The target is a DUF2507 domain-containing protein from Bacillales.

Target sequence: MSTVKLSQWEMMLLETARANGFVDEEIIHKLRTDNRQAFADVEGGRYDFSDLFELAQQDPFTLETAIREGYQIKFTTINGVKFLLNKRFGLTAETDYQVQETALDQIRLTDDALAAVHSTLSPNWRIIELEKQPVQKETIVRIELAQ

Starting minibinder: MSDEELLRALRIVGEYVLREGRGPAGLSPGAVLRRIERGEAPEEVREAYRRLREEVRRNPEELNRRTFILTRRYFSAEQSEAISFVLMYLYDDL

Backbone model:
């Protein structure tokens, strides 16, 4: 079975809910029960979660599989990559890594986080390992447009 | 779209998102963008949005590169944040 895909907007909503303390089975429960107010106050109401609930109604298998087993983003813009790094791994641009003209550079990821980034990003991005740090189980990478 | 036309369209939609977020209803960026799609925005905003959407569909990889460069160069942090929501939303339809 191939990896299920989410749009980057759907990724944004899911990862924002996760970053704000909702565990995966709690997210699934609120989606299944159509509890549209469950996320209304997340980050001061900055996000409209309607599209996540719409996906749950139209294709609950895809959404629940993405939550439980992982997903790939259909097409990831640079803003989508920065958003993913921030919400999923707590990395902030220009603080934790450098933003270059066509790349995000000097990103320190645990080996588990690197595997997750590899599986999640759309193929329009290339990940270049700059330095492995085996004692820390971390890798320093560059993420750039594959063109 | 030329870079000048792209910057103008991004500014029009981005500034509208900021303005509606500061209004009495305090709309999230997603709520504003959904209203634009429904035709519930001024003509200038709807036209700028339509042009951006067409450009995304025509060449999404090239537009991704161009907007990355242009947004960093020509917009404030606040404008860039609003524009990032606009761009992420536009790519949702791919």
């Amino acid at each position: 079975m191939s990896t299920v895909k989410l749009s980057q907007w759907e990724m944004m909503l899911l990862e924002t809910a996760r970053a704000n303390g909702f565990v995966d089975e709690e997210i699934i429960h609120k989606l299944r029960t159509d509890n549209r107010q469950a996320f209304a106050d997340v980050e001061g109401g900055r996000y409209d979660f309607s599209d996540l609930f719409e996906l749950a109604q139209q294709d609950p298998f895809t959404l629940e599989t993405a939550i439980r087993e992982g997903y790939q983003i259909k097409f990831t813009t640079i803003n989508g990559v920065k958003f993913l790094l921030n919400k999923r791994f707590g990395l902030t641009a220009e603080t934790d890594y450098q933003v270059q003209e066509t790349a995000l550079d000097q990103i320190r990821l645990t080996d588990d986080a690197l595997a997750a980034v590899h599986s999640t990003l759309s193929p329009n991005w290339r990940i270049i390992e700059l330095e492995k740090q085996p004692v820390q189980k971390e890798t320093i990478v560059r993420i750039e447009l594959a063109q | 779209m030329s870079d000048e036309e792209l910057l103008r369209a991004l500014r029009i939609v981005g500034e509208y998102v900021l303005r509606e977020g500061r209004g009495p209803a305090g709309l999230s960026p997603g709520a504003v963008l959904r209203r634009i799609e429904r035709g519930e925005a001024p003509e200038e905003v709807r036209e700028a949005y339509r042009r951006l959407r067409e450009e995304v569909r025509r060449n999404p990889e090239e537009l991704n590169r161009r907007t990355f460069i242009l947004t960093r160069r020509y917009f404030s942090a606040e404008q860039s944040e609003a524009i990032s929501f606009v761009l992420m939303y536009l790519y949702d339809d791919l």

Every structure and binding outcome here comes from computation, and nothing was measured.

## Phe85 to Arg

Next to the parent (the best design so far, here the starting one), the Phe85 to Arg variant was predicted to bind far worse. The binder's helical Phe85 had packed against the target's Trp9, Met12, Arg46 and Tyr47. Arginine hydrogen-bonded to Tyr47 but left Trp9 and Met12, and brought its positive charge close to Arg46, probably a poor fit for this largely hydrophobic patch.

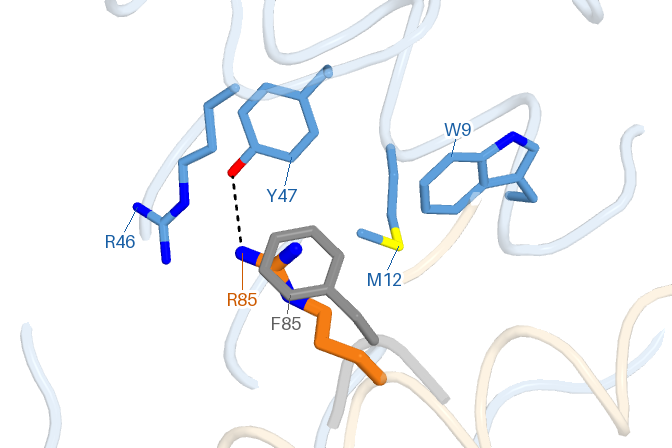
Phe85 to Arg beside target Trp9, Met12, Arg46 and Tyr47, with the old side chain gray, the new one orange and target residues blue. Dashes in these pictures mark polar contacts in a single prediction; the discussion ignores those that don't recur across predictions.

## Phe85 to Ile

With Phe85 swapped to Ile, predicted binding was much looser. Isoleucine reached only Trp9 of the ring's four target partners, and the binder's Met88 lost its own contact with that tryptophan. Being hydrophobic was apparently not enough.

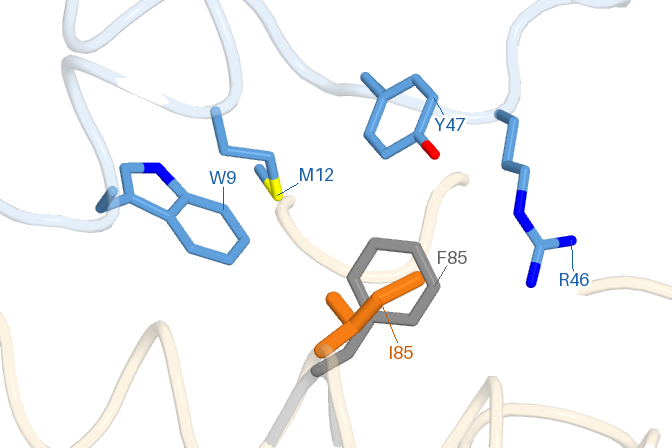
Phe85 to Ile, with target Trp9, Met12, Arg46 and Tyr47.

## Phe85 to Leu

Carrying Phe85 to Leu, the binder was expected to attach less firmly. Leucine also touched only the target's Trp9, though Met88 held its contact and the penalty was milder. All three swaps suggested that spanning this patch takes a broad aromatic ring, and Phe85 stayed.

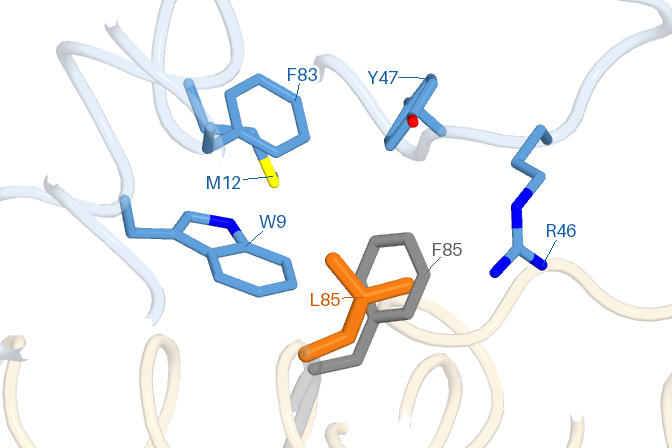
Phe85 to Leu, with target Trp9, Met12, Arg46, Tyr47 and Phe83.

## Phe68 to Leu

Compared with the parent, the Phe68 to Leu variant bound worse in the model. From the other main interface helix, Phe68 had lain against the target's Ile78 and the loop from Val99 to Thr102. The smaller leucine gave up Val99 and Gln100, probably covering too little of the loop.

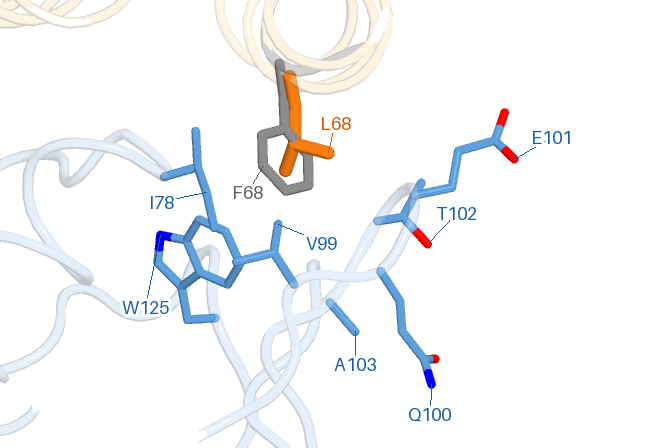
Phe68 to Leu, with target Ile78, Trp125 and Val99 through Ala103.

## Leu33 to Tyr

For Leu33 to Tyr, the prediction was much looser binding. Leu33, in the binder's second helix, had only grazed the target's Trp9, and tyrosine found no stable partner. Two hydrogen bonds appeared elsewhere, but binder Ser28, Phe68 and Met88 each lost packing, hinting that the bulkier ring disturbed the fit.

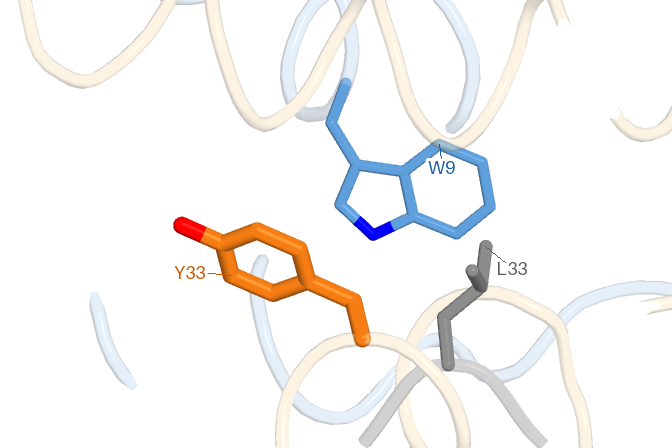
Leu33 to Tyr, with target Trp9.

## Arg72 to Lys and Tyr89 to Met

Carrying both Arg72 to Lys and Tyr89 to Met, the binder was predicted to attach far less firmly. Lysine hydrogen-bonded to the target's Val99 backbone but lacked arginine's salt bridge to Glu94. Methionine dropped the contact that Tyr89 had made with target Trp9. Either loss could have mattered, and the pairing left the blame unassigned.

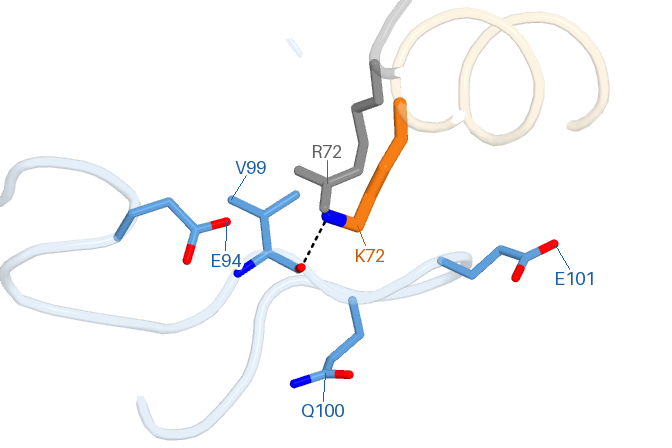
Arg72 to Lys, with target Glu94, Val99, Gln100 and Glu101.

## Tyr89 to Arg

Next to the parent, the Tyr89 to Arg variant was predicted to bind better. Arginine kept tyrosine's packing on the target's Trp9 and added a salt bridge to Asp51. Its long chain and charged tip seemed to suit a spot where an aromatic residue adjoins an acidic one. The binder's Leu33 also settled against Trp9, and Arg34 traded target Asp48 for Glu54. This variant became the parent.

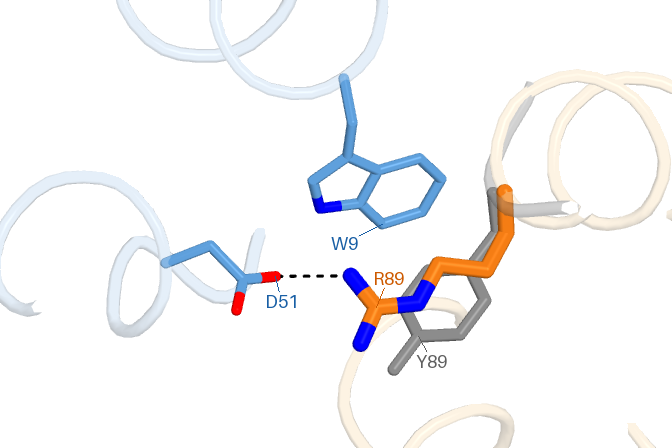
Tyr89 to Arg, with target Trp9 and Asp51.

## Arg34 to Asn

Swapping Arg34 to Asn loosened predicted binding. From the second helix, arginine had formed salt bridges with the target's Asp51 and Glu54. The short, neutral asparagine offered a hydrogen bond to Asp48 instead, apparently too little compensation.

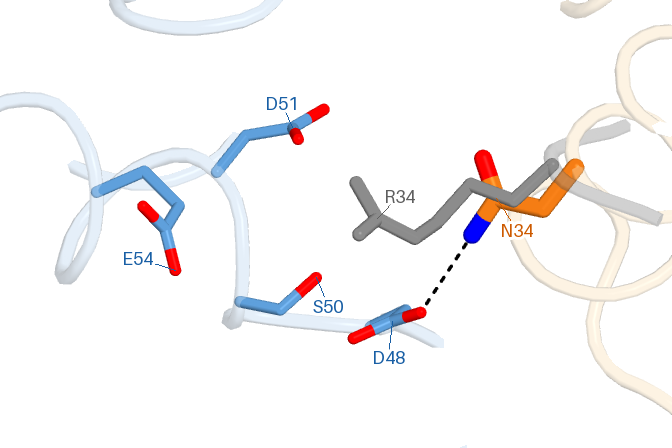
Arg34 to Asn, with target Asp48, Ser50, Asp51 and Glu54.

## Gly30 to Ser

With Gly30 changed to Ser, the binder was expected to hold on much less firmly. Glycine had just brushed the target's Trp9 and Asp48. Serine pressed against Asp48, while the binder's Arg34 shifted from Glu54 toward Asp48 and Ser50. The contacts did not clearly explain so large a drop, though there may be little room for a side chain here.

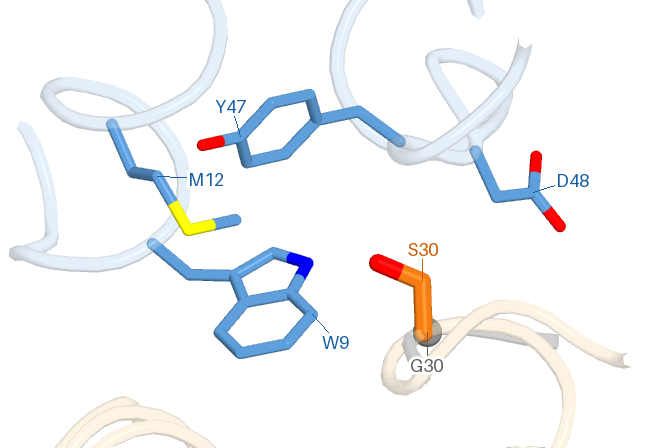
Gly30 to Ser, with target Trp9, Met12, Tyr47 and Asp48.

## Phe68 to Leu alongside Arg89

Against the parent carrying Arg89, the Phe68 to Leu variant again bound worse in the model. Leucine kept the target's Ile78 and Glu101 and exchanged Val99 for Thr102. Two different backgrounds now suggested that an aliphatic side chain was a poor substitute for the flat ring.

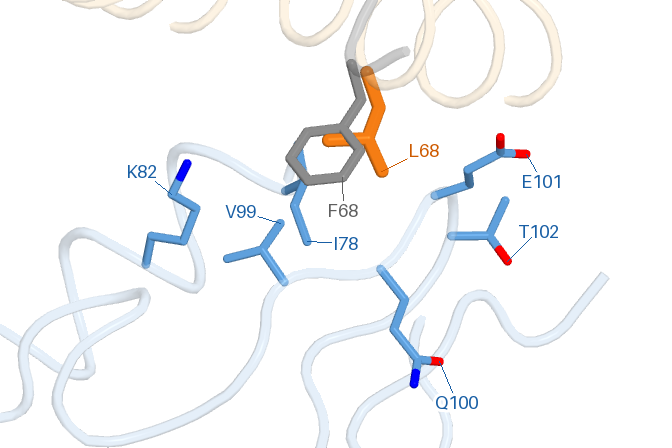
Phe68 to Leu, with target Ile78, Lys82 and Val99 through Thr102.

## Thr67 to Ser and Phe68 to His

For Thr67 to Ser together with Phe68 to His, the prediction was tighter binding. Neither residue at position 67 made lasting contact with the target. Histidine lost Val99 but kept a ring against Ile78 and Glu101, and it hydrogen-bonded to the backbone of the target's Gln100. A polar ring plausibly suits that loop, but neither swap was tested alone, so the credit belonged to the pair. Both entered the parent.

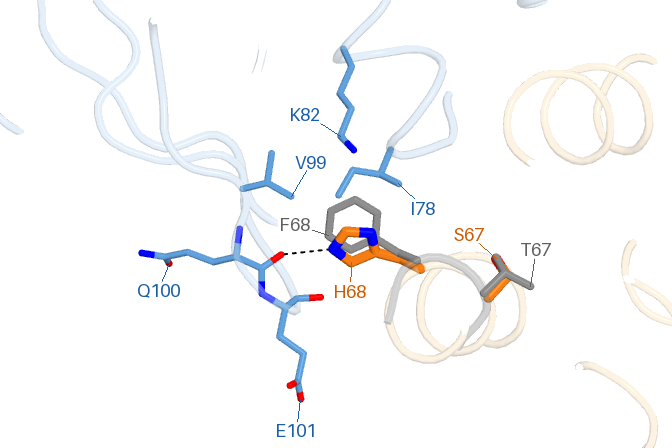
Phe68 to His and Thr67 to Ser, with target Ile78, Lys82, Val99, Gln100 and Glu101.

## Glu61 to Arg

Carrying Glu61 to Arg, the binder was expected to attach about as firmly as before. Both residues packed on the target's Phe75, and arginine also reached Asn124. Charge seemed to matter little at this helical position, and the parent kept Glu61.

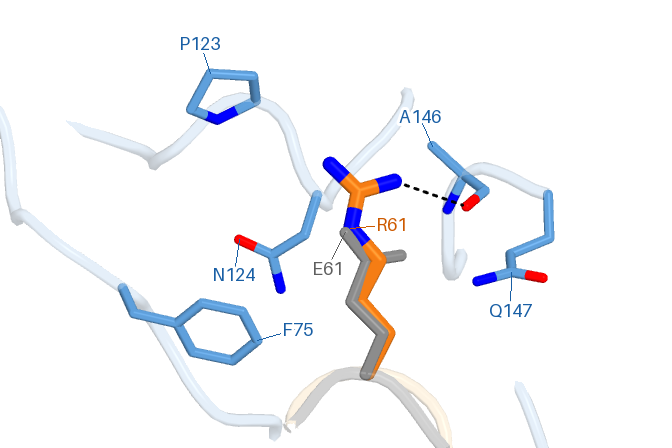
Glu61 to Arg, with target Phe75, Pro123, Asn124, Ala146 and Gln147.

## Arg34 to Asp

Next to the parent, the Arg34 to Asp variant was predicted to bind worse. In this parent, arginine paired with the target's Asp48, Asp51 and Glu54. Aspartate lost those bridges and put a negative charge near Asp48. Like asparagine, it pointed to a need for positive charge facing this acidic cluster.

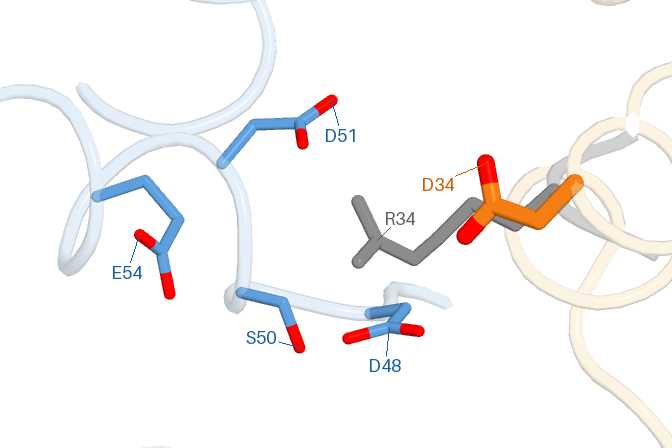
Arg34 to Asp, with target Asp48, Ser50, Asp51 and Glu54.

## Leu94 to Arg

Swapping Leu94 to Arg left predicted binding about the same. The binder's last residue gave up packing on the target's Phe75 for a salt bridge to Asp51. Nearby, binder Asp93 paired with target Lys74, while Asp92 lost its hydrogen bond to Ser7 and approached the like-charged Asp51. Gains and losses may have cancelled, and Leu94 stayed.

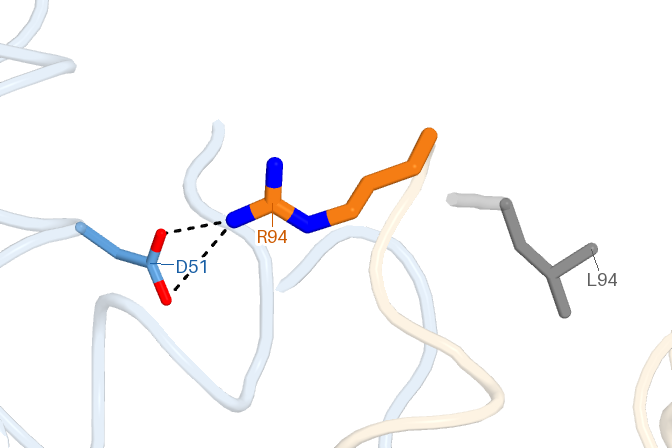
Leu94 to Arg, with target Asp51 and the old binder overlaid on the new pose.

## Tyr91 to Leu

With Tyr91 changed to Leu, the binder was expected to attach far less firmly. Leucine touched the same target residues, Phe75 and Thr77, so the direct contacts did not explain the drop. However, binder Asn64 lost its hydrogen bond to the target's Ile78 backbone, and Met88 lost one to Gln8. The tyrosine may have helped seat both helices.

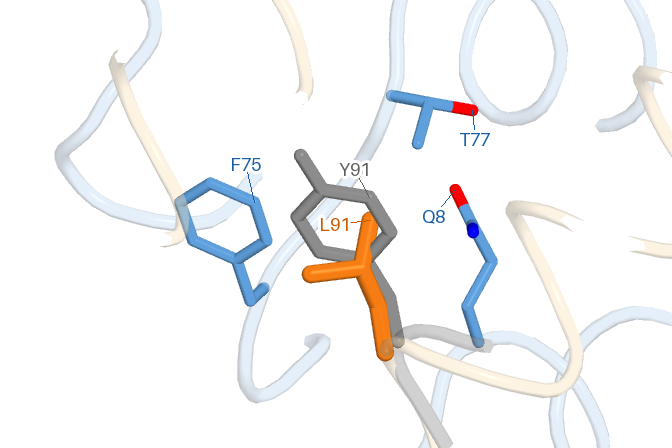
Tyr91 to Leu, with target Gln8, Phe75 and Thr77.

## Arg89 to Val

Compared with the parent, the Arg89 to Val variant bound far worse in the model. Valine lost both the packing on the target's Trp9 and the bridge to Asp51, and the binder's Leu33 also came off Trp9. A short, uncharged side chain presumably could do neither of arginine's jobs.

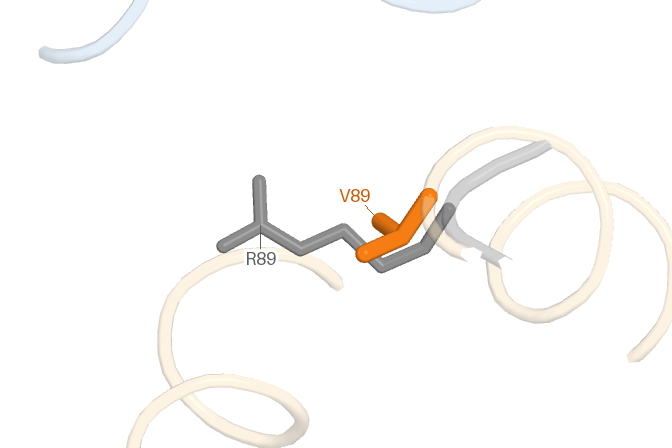
Arg89 to Val, with the old binder overlaid on the new pose and no target residue near enough to draw.

## Ile69 to Arg

For Ile69 to Arg, predicted binding was essentially unchanged. Arginine kept isoleucine's packing on the target's Glu101 and added a salt bridge to it. Exposed charge pairs often gain little because water competes for both partners, which may have applied here. Ile69 was retained.

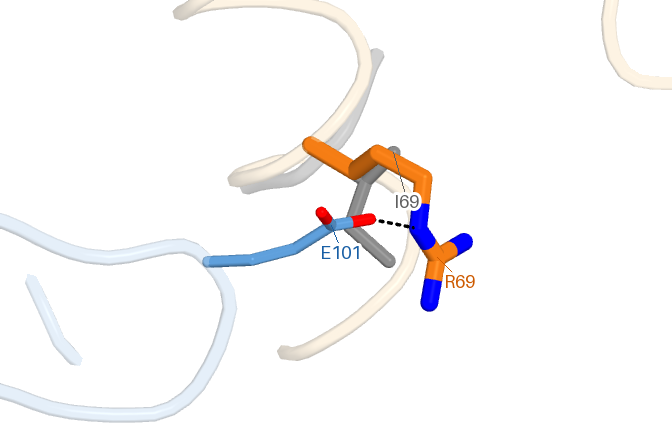
Ile69 to Arg, with target Glu101.

## Asp92 to Arg

Carrying Asp92 to Arg, the binder was predicted to attach more firmly. Near the binder's C-terminus, arginine gave up aspartate's hydrogen bond to the target's Ser7 but still packed on Trp9. It formed no salt bridge, so the benefit may have come from removing a negative charge that had neighbored target Glu10 or Asp51 in several earlier models. Binder Pro29, Arg34 and Phe85 also gained packing on target Arg46, Ser50 and Phe83, respectively. The swap was kept.

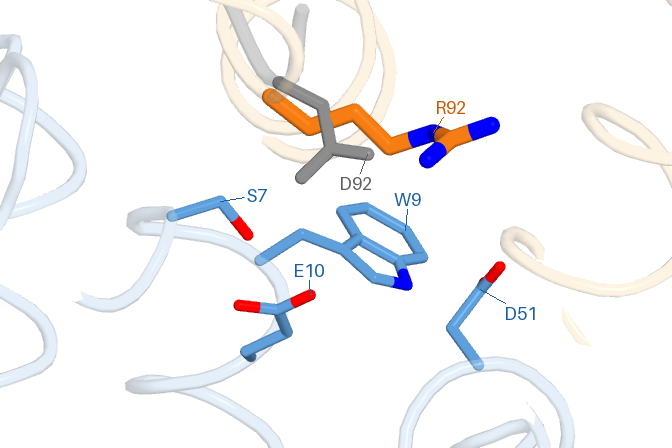
Asp92 to Arg, with target Ser7, Trp9, Glu10 and Asp51.

## What this target wants

The best design combined Thr67 to Ser, Phe68 to His, Tyr89 to Arg and Asp92 to Arg. It was predicted to bind far better than the starting design, with a confidently modelled interface.

Final sequence: MSDEELLRALRIVGEYVLREGRGPAGLSPGAVLRRIERGEAPEEVREAYRRLREEVRRNPEELNRRSHILTRRYFSAEQSEAISFVLMRLYRDL

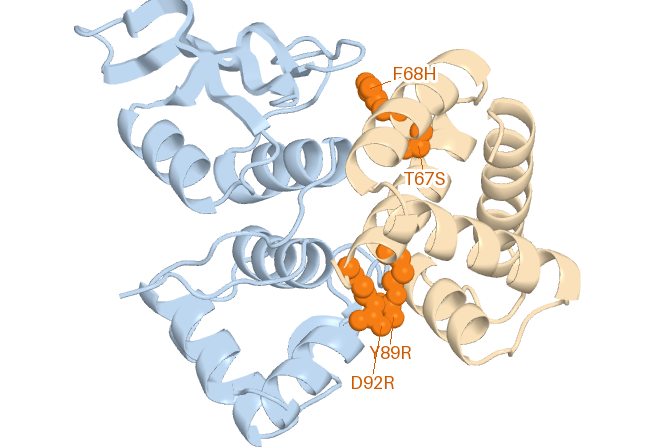
The final complex, with the target pale blue, the binder pale orange and side chains that differ from the start as orange spheres.

The predictions favor aromatic rings at three binder positions: Phe85 across the target's Trp9, Met12, Arg46 and Tyr47, Tyr91 against Phe75 and Thr77, and a ring at 68 beside Ile78 and Glu101, where histidine paired with Ser67 did best. Binder Met88 and Asn64 also made central contacts, and Arg72 bridged to target Glu94, though none was varied alone.

They also favor long, positive side chains near the target's acidic residues: Arg34 toward Asp51 and Glu54, Arg89 linking Trp9 and Asp51, and Arg92 against Trp9. Extra arginines at binder positions 61, 69 and 94 brought no clear gain. The swaps to avoid, by these predictions, are those that replace the rings with aliphatic side chains, put a positive charge at 85, strip it from 34 or 89, or add bulk at Gly30 or Leu33.